# Minibinder design against an SCP2 domain-containing protein

The target is an SCP2 domain-containing protein from Pseudomonadota.

Target sequence: MSLHPELAEHIEQAFPGRLAAPPQVAQDALTLILDNGVMLTVHYAAEDAYSLRWRTGLGPDAAEMGIDTAPTHPELATAPNHLHLDDGRVVPDPVTRVGANAAANLAALVEALLHDPLMKDKTA

Starting binder sequence: MSEARRQARAFVEEVLEYIRRGEVPSEEELEELFERYPEYLRPYRKYVPALREAFRRGGFGGKVAFFDRDVARELLRRIEELRRR

The predicted pose of the binder on its target:
Amino acid sequence: MSLHPELAEHIEQAFPGRLAAPPQVAQDALTLILDNGVMLTVHYAAEDAYSLRWRTGLGPDAAEMGIDTAPTHPELATAPNHLHLDDGRVVPDPVTRVGANAAANLAALVEALLHDPLMKDKTA
Amino acid sequence: MSEARRQARAFVEEVLEYIRRGEVPSEEELEELFERYPEYLRPYRKYVPALREAFRRGGFGGKVAFFDRDVARELLRRIEELRRR
């Protein structure tokens, strides 16, 4: 069973007026467009397997960042989950916790993105 | 480079070959891929049906997004290049 419809409903209820459009639920993804222009694409397969990717806007110069649970950075304190910064660095994930409730993880990310899409204060 | 990242790069080449041929890997072929690239693919083993469906539908981009962002981005770029030809 896909978590994405439940996540979409949760985010709509938690962030009224902060979405630029209704959440788009596809077969295997959830897309959120925030009122500050951030476009967040959510792939949540299980509590321990997810990819949360966002762009700061639609133009070719938009920053692209993301959090995922791939085991490609085992040296990081938060492994397996990690944050890909817009400059290509990979750092410990300051937002989500593997195994935590998916709605809580996603809400924490949306809140962080509404505040600072580049997460400069969490990764300085 | 971590062993998982090396395996991810090799896995990308395998996926592109299936896409180039227009083929869907069998269950046996997917099991072989998981045995060949365990450091990268182990957390995704329980999603084998979803991976097979992604190959079948050509909507692989959605399923690839479960992978490391850099690997997924490279794979999506490579798929786009193949389809323009």

All complexes here are computed models, and every binding outcome is a prediction drawn from them.

## Helix 6 and the aromatic contacts

Trial 1 makes the binder replacement Arg69→His. In helix 6, the arginine lies against target Arg53 and His84 and hydrogen-bonds to the backbone of target Glu64. The variant is predicted to bind more tightly and becomes the template, the best design so far, on which trials are built until another surpasses it. Histidine gives up the Glu64 bond but hydrogen-bonds to target Arg53 and adds packing against target Met65, which may explain the gain.

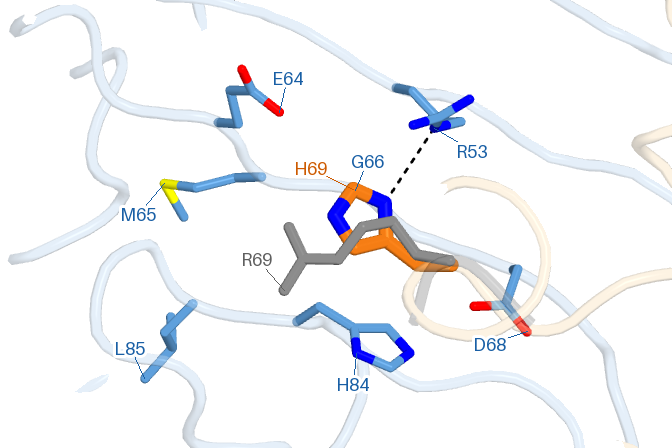
Arg69→His, with the old side chain in gray, the new one in orange, and target residues including Arg53, Met65 and His84 in blue. Here and below, any dashes link polar atoms that lie close in one sampled model; some don't hold up in repeat predictions, and the text doesn't count them.

Trial 2 tests Tyr40→Trp/Phe66→His. Binder Tyr40, in helix 3, rests on target Pro71 and Thr72, and Phe66, in helix 5, on target Ala45. By the score, the pair is inferior. The binder shifts: Trp40 covers target Ala70 and Pro71, His66 hydrogen-bonds to target His43, and the salt bridge from binder Lys46 to target Asp48 breaks. Either replacement could drive the movement.

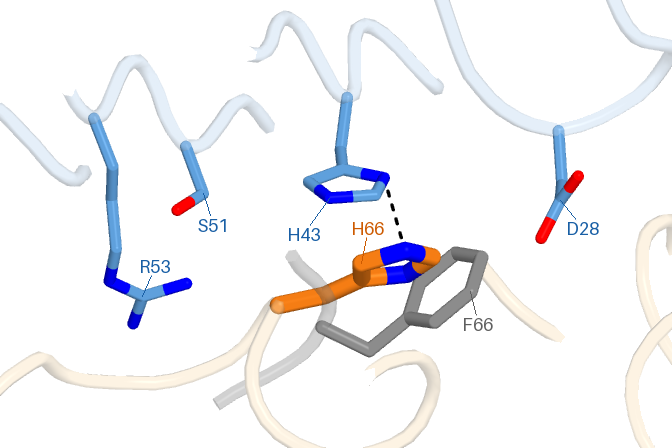
Phe66→His near target His43, Ser51 and Arg53, with the old binder laid onto the new pose.

Trial 3 introduces Phe67→Lys at a binder loop position that only grazes target Asp68 and Ala70. Predicted binding is far weaker, and the binder cannot be placed reliably. With so little direct contact to lose, a charged side chain may instead be unsettling a loop that needs hydrophobic support.

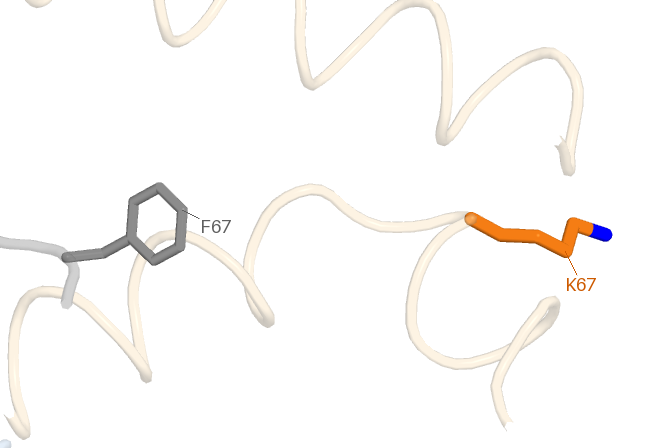
Phe67→Lys, with the variant laid onto the earlier design's pose.

## Contacts around target Asp28, His43 and Pro71

Trial 4 combines Pro43→Trp/Arg57→Tyr/Phe66→Val. The loop proline sits on target Pro71, the helix 4 arginine meets target Gln27 and forms a salt bridge with Asp28, and the phenylalanine covers target Ala45. This design is inferior to the template by the score. Trp43 still reaches Pro71, but Tyr57 has no lasting contact and Val66 only brushes target Ser51. Losing both a charge pair and nonpolar packing is a plausible cause.

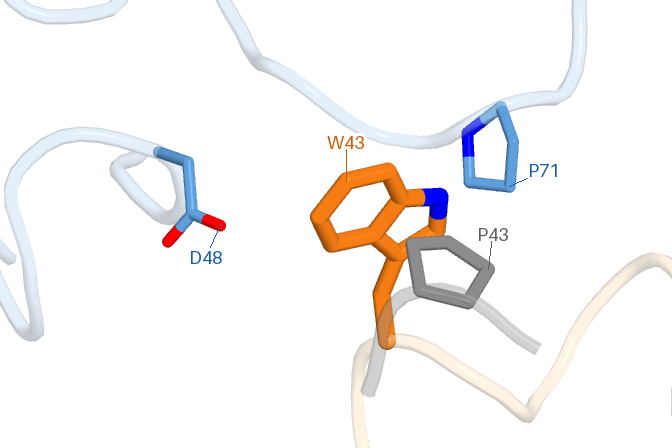
Pro43→Trp beside target Asp48 and Pro71.

Trial 5 makes Ala4→Leu/Arg57→Lys/Asp68→Pro. Binder Ala4, in helix 1, skims target Pro71 and Thr72, and Arg57 pairs with target Asp28. The binder's loop residue Asp68 hydrogen-bonds to target Thr72, His82 and His84, despite lying near the target's own Asp68. The variant is expected to bind far more weakly. Its placement is uncertain, but proline cannot supply those hydrogen bonds, making it a leading suspect among the three.

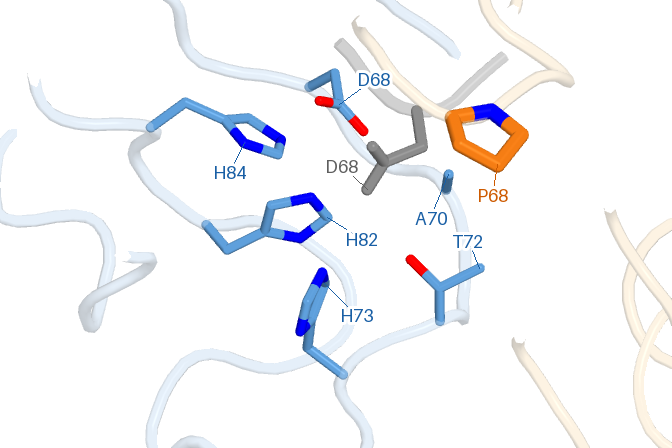
Binder Asp68→Pro among target Thr72, His82 and His84.

Trial 6 changes helix 5 with Lys63→Tyr/Ala65→Ser. The lysine forms a salt bridge with target Asp28, and the alanine lies against target His43. Weaker binding is predicted. Tyr63 finds no stable partner, Ser65 rests on target Tyr50, and binder Asp68 and Lys46 lose their links to target Thr72 and Asp48, respectively. The cost may be spread over several polar contacts.

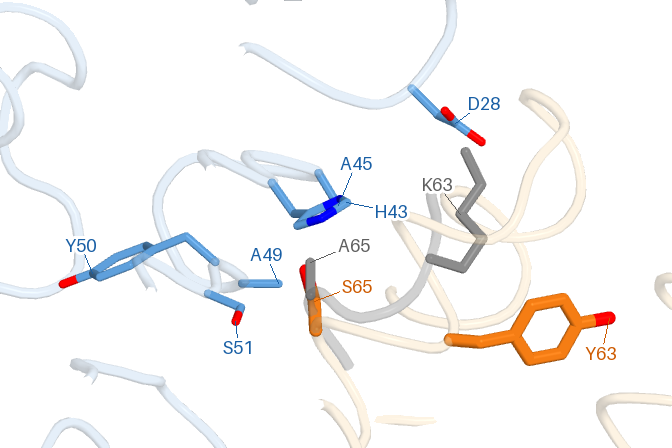
Lys63→Tyr/Ala65→Ser with target Asp28, His43 and Tyr50.

## The target's strands and histidines

Trial 7 tests His69→Met, where the binder histidine hydrogen-bonds to target Arg53 and lies against Arg53, Met65 and His84. The two designs are about level by the score, and the template keeps histidine. Methionine retains that packing and adds target Glu64, with no side-chain hydrogen bond. Filling this patch, including Met65, may matter more than the particular bond.

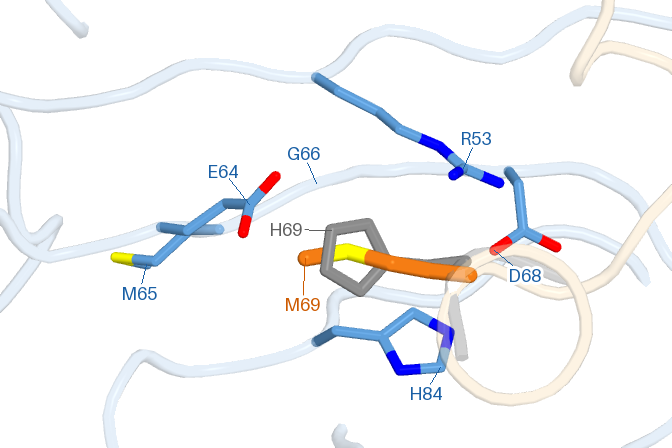
His69→Met against target Arg53, Glu64, Met65 and His84.

Trial 8 introduces Val64→Gln/Ala65→Val at two helix 5 residues that both touch target His43. Predicted binding is essentially unchanged, so the template stays. Gln64 makes only glancing contact, while Val65 settles on target Ala45, Ala49 and Tyr50, and binder Phe66 leaves Ala45. Gains and losses in packing may cancel.

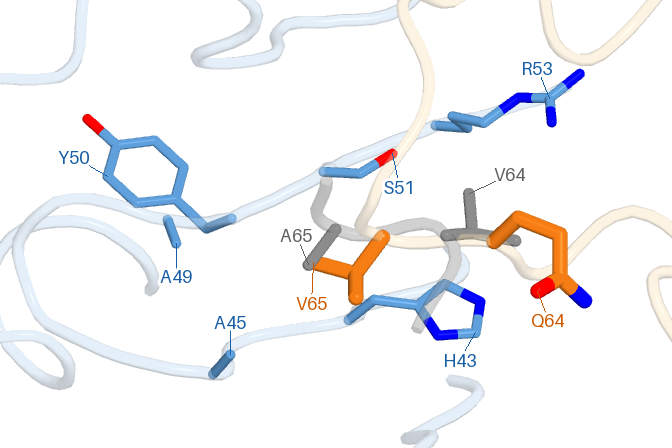
Val64→Gln/Ala65→Val near target His43, Ala45, Ala49 and Tyr50.

Trial 9 pairs Tyr47→Leu/His69→Trp. The loop tyrosine lies on target Ala46 and Ala49 and hydrogen-bonds to Asp48, while the histidine occupies the target's Arg53, Met65 and His84 patch. The result is inferior by the score, with no dependable model of its contacts. Leucine lacks the hydroxyl and tryptophan may be too bulky, but their effects cannot be separated.

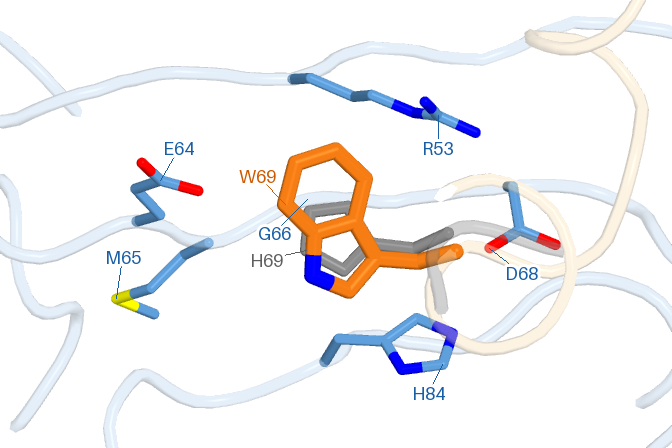
His69→Trp with target Arg53, Met65 and His84.

Trial 10 makes Asp68→Lys/Asp70→Thr. Binder Asp68 bonds to target Thr72, His82 and His84, whereas Asp70, in helix 6, scarcely reaches His84. The design is predicted to bind far more weakly and has no trustworthy placement. Although lysine might seem to complement target Asp68, the site probably favors a short hydrogen-bond acceptor. The threonine could also contribute.

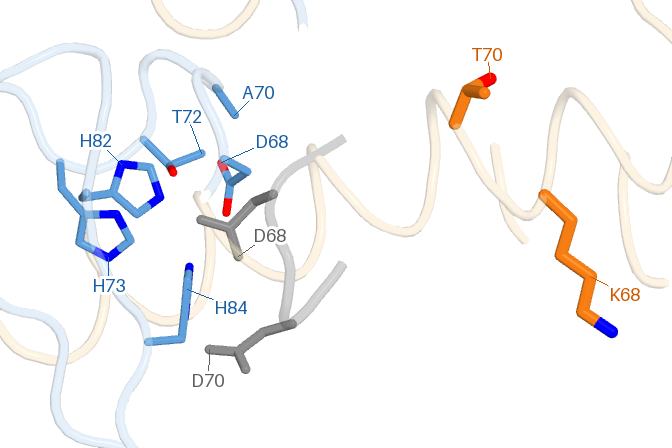
Asp68→Lys/Asp70→Thr near target Asp68, Thr72, His82 and His84, with the variant laid onto the earlier design's pose.

Trial 11 tests Ala50→Ile at a helix 4 position with no consistent target contact. It is superior by the score, and Ile50 joins the template. The isoleucine just reaches target Ala45, and binder Tyr47 moves its packing from target Ala49 to Asp48. A larger hydrophobic side chain may fill space at the edge of the interface.

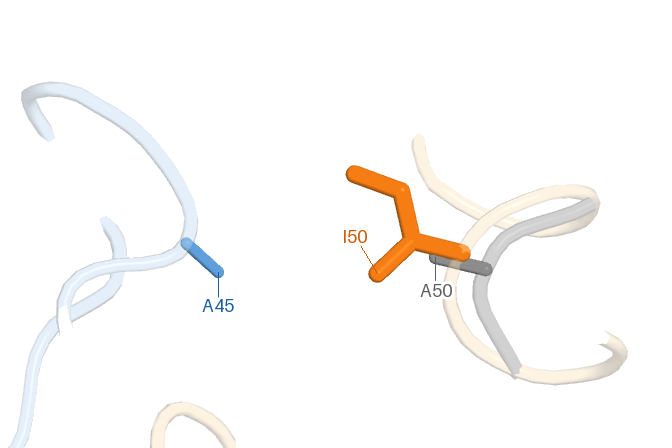
Ala50→Ile beside target Ala45.

Trial 12 combines Gly61→Leu/Gly62→Tyr/Asp68→His. In helix 5, Gly61 has no regular partner and Gly62 lightly touches target Asp28 and His43; binder Asp68 holds target Thr72, His82 and His84. Much weaker binding is predicted, and the binding geometry is unresolved. Removing the aspartate is again a likely cause, though large residues in place of the glycines could also crowd the helix.

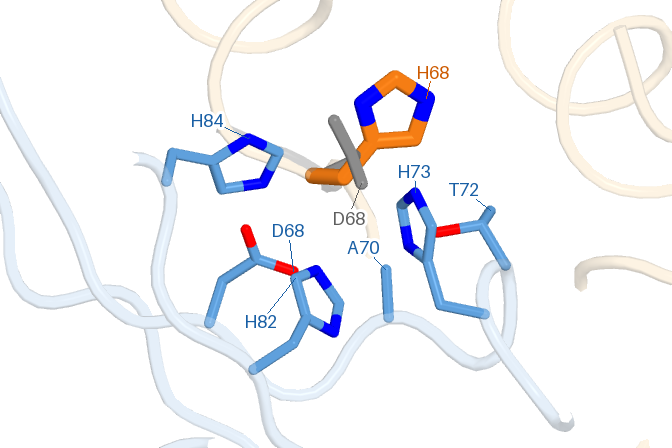
Binder Asp68→His among target Thr72, His82 and His84.

## The rim of the interface and its surroundings

Trial 13 introduces Arg42→Gly/Arg83→Gly, in helices 3 and 6, where neither arginine keeps contact with the target. The variant is predicted to bind more tightly and becomes the template. The glycines do not engage the target either, and binder Lys63 loses its salt bridge to target Asp28. The contacts do not explain this gain.

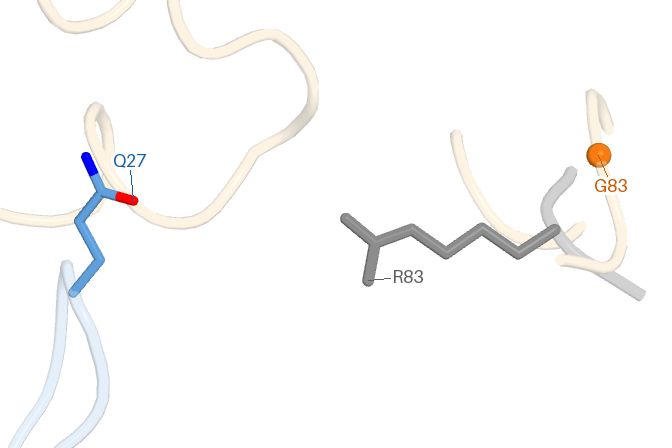
Arg83→Gly with target Gln27.

Trial 14 makes Glu39→Ala in helix 3, where the glutamate only brushes target Pro71. By the score it is far inferior. Alanine loses that touch, binder Tyr40 comes off target Ala70, and binder Arg57 stops packing against target Asp28. These small changes hardly account for so large a drop.

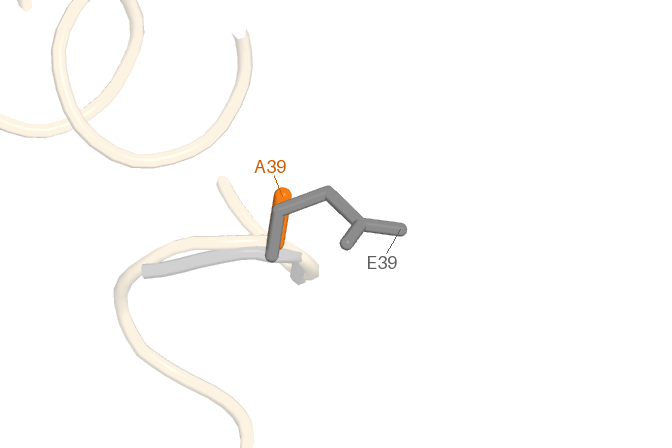
Glu39→Ala, with the old binder laid onto the new pose.

Trial 15 tests Gly59→Glu/Phe60→Tyr in the loop before helix 5, where neither residue has a stable target partner. This pair is expected to bind far more weakly. Glu59 lands near target Asp28, whose salt bridge with binder Arg57 disappears, and binder Ala65 leaves target Ala45. Tyr60 makes no lasting contact, so repulsion between the acids seems the likelier cause.

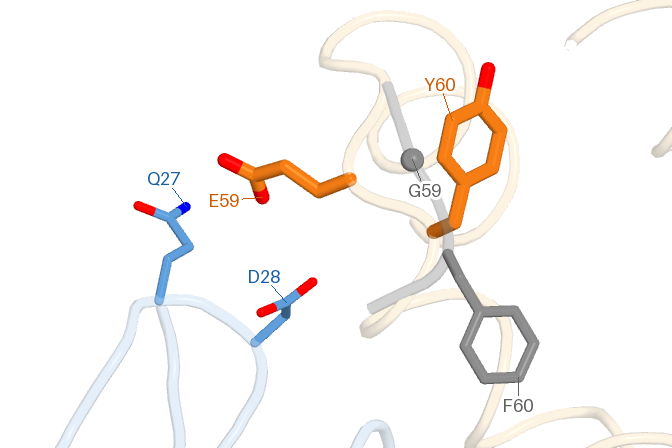
Gly59→Glu/Phe60→Tyr near target Gln27 and Asp28, with the old binder laid onto the new pose.

Trial 16 makes Gly59→Glu alone, at the same noncontacting glycine. It too is far inferior by the score, so this replacement suffices for a large loss. The glutamate again approaches target Asp28, and a regained salt bridge from binder Lys63 to Asp28 does not compensate. Charge repulsion fits both trials, as might the loss of glycine's flexibility in the loop.

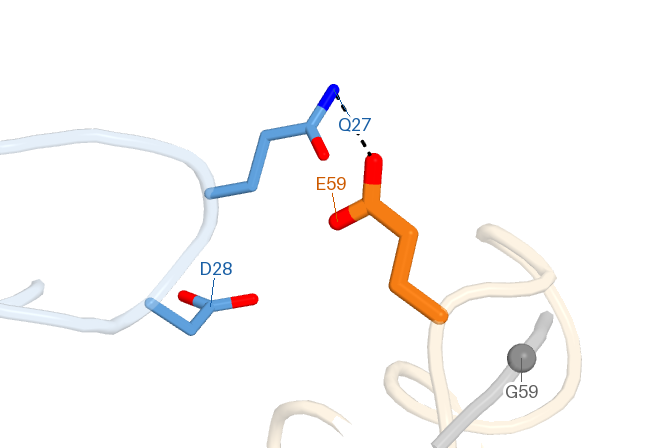
Gly59→Glu beside target Gln27 and Asp28.

Trial 17 combines Phe60→Tyr/Phe67→Met/Gly83→Arg. Of these binder residues, only Phe67 reaches the target, grazing its Asp68 and Ala70. Tighter binding is predicted, and all three replacements enter the template, restoring the original Arg83. Met67 keeps the light contacts and also brushes target Ser51, while the other two stay uninvolved. Binder Ala65 gains a backbone-to-backbone hydrogen bond with target Tyr50, and binder Arg5 bonds to target His73. Methionine, unlike lysine, may preserve the loop's hydrophobic support while letting it settle, but its effect is not isolated.

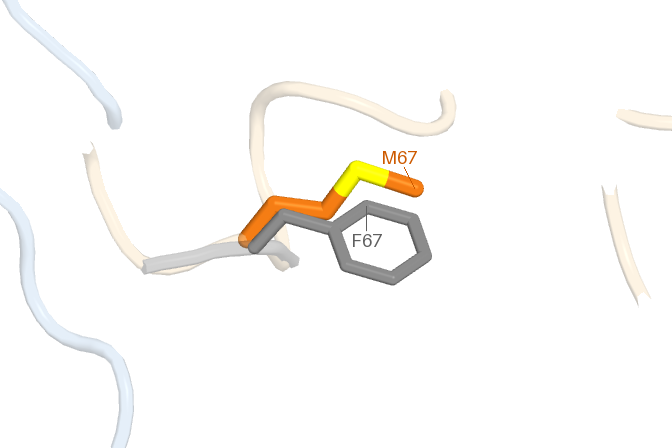
Phe67→Met in the binder.

Trial 18 tests Glu39→Asn/Arg52→Leu. The glutamate skims target Pro71, and the arginine, in helix 4, has no persistent contact. The pair is superior by the score and is carried forward. Asn39 keeps the light touch that alanine lost, and binder Tyr44 gains packing on target Ala49, though binder Arg5 loses its bond to target His73. Position 39 appears not to require a charge, but the source of the gain is unclear.

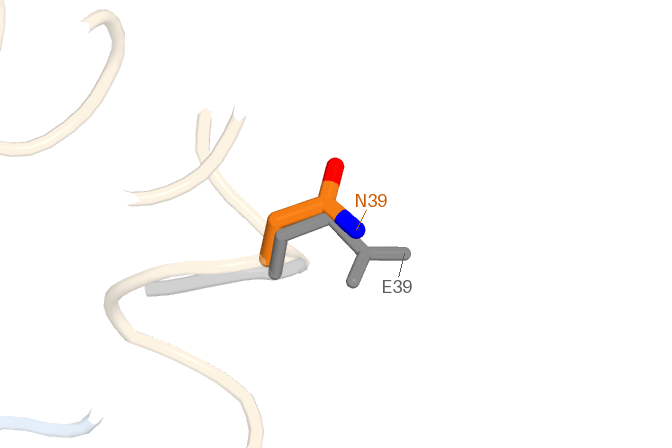
Glu39→Asn in the binder.

## The whole interface

The best design is that of trial 18, which is predicted to bind far more tightly than the start and has a confidently modeled interface. It carries Glu39→Asn/Arg42→Gly/Ala50→Ile/Arg52→Leu/Phe60→Tyr/Phe67→Met/Arg69→His.

Final binder sequence: MSEARRQARAFVEEVLEYIRRGEVPSEEELEELFERYPNYLGPYRKYVPILLEAFRRGGYGGKVAFMDHDVARELLRRIEELRRR

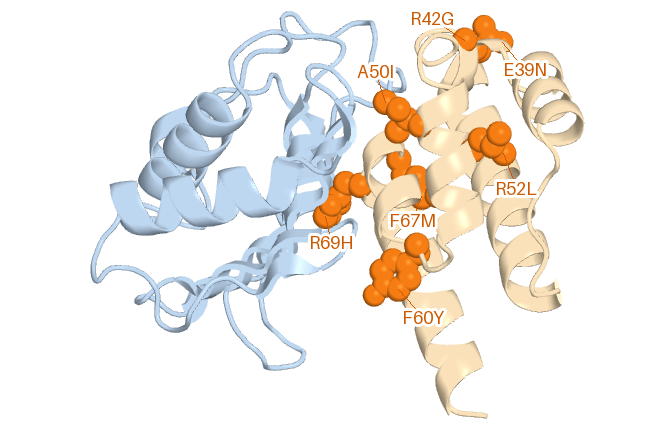
The final complex, with the target in pale blue, the binder in pale orange, and side chains that differ from the start as orange spheres.

The predictions favor keeping binder Asp68 as a hydrogen-bond partner for target Thr72, His82 and His84. Every design without it fares far worse, although each carries other replacements too. Next to it, position 69 suits histidine or methionine against target Arg53, Met65 and His84, and position 67 suits hydrophobic methionine or phenylalanine.

Elsewhere, the favored designs cover target Pro71 and its loop with binder Tyr40, Pro43 and Tyr44. Nonpolar binder residues at 64 to 66 and the ring of Tyr47 cover the target stretch from His43 to Ala49, and isoleucine is preferred over alanine at binder position 50. Basic side chains meet the target's acids: binder Lys46, Arg57 and Arg73 pair with target Asp48, Asp28 and Glu64, respectively.

The predictions disfavor lysine at binder position 67, alanine at 39, and glutamate at 59, close to target Asp28. They also tend to disfavor combinations that strip away salt bridges and packing together.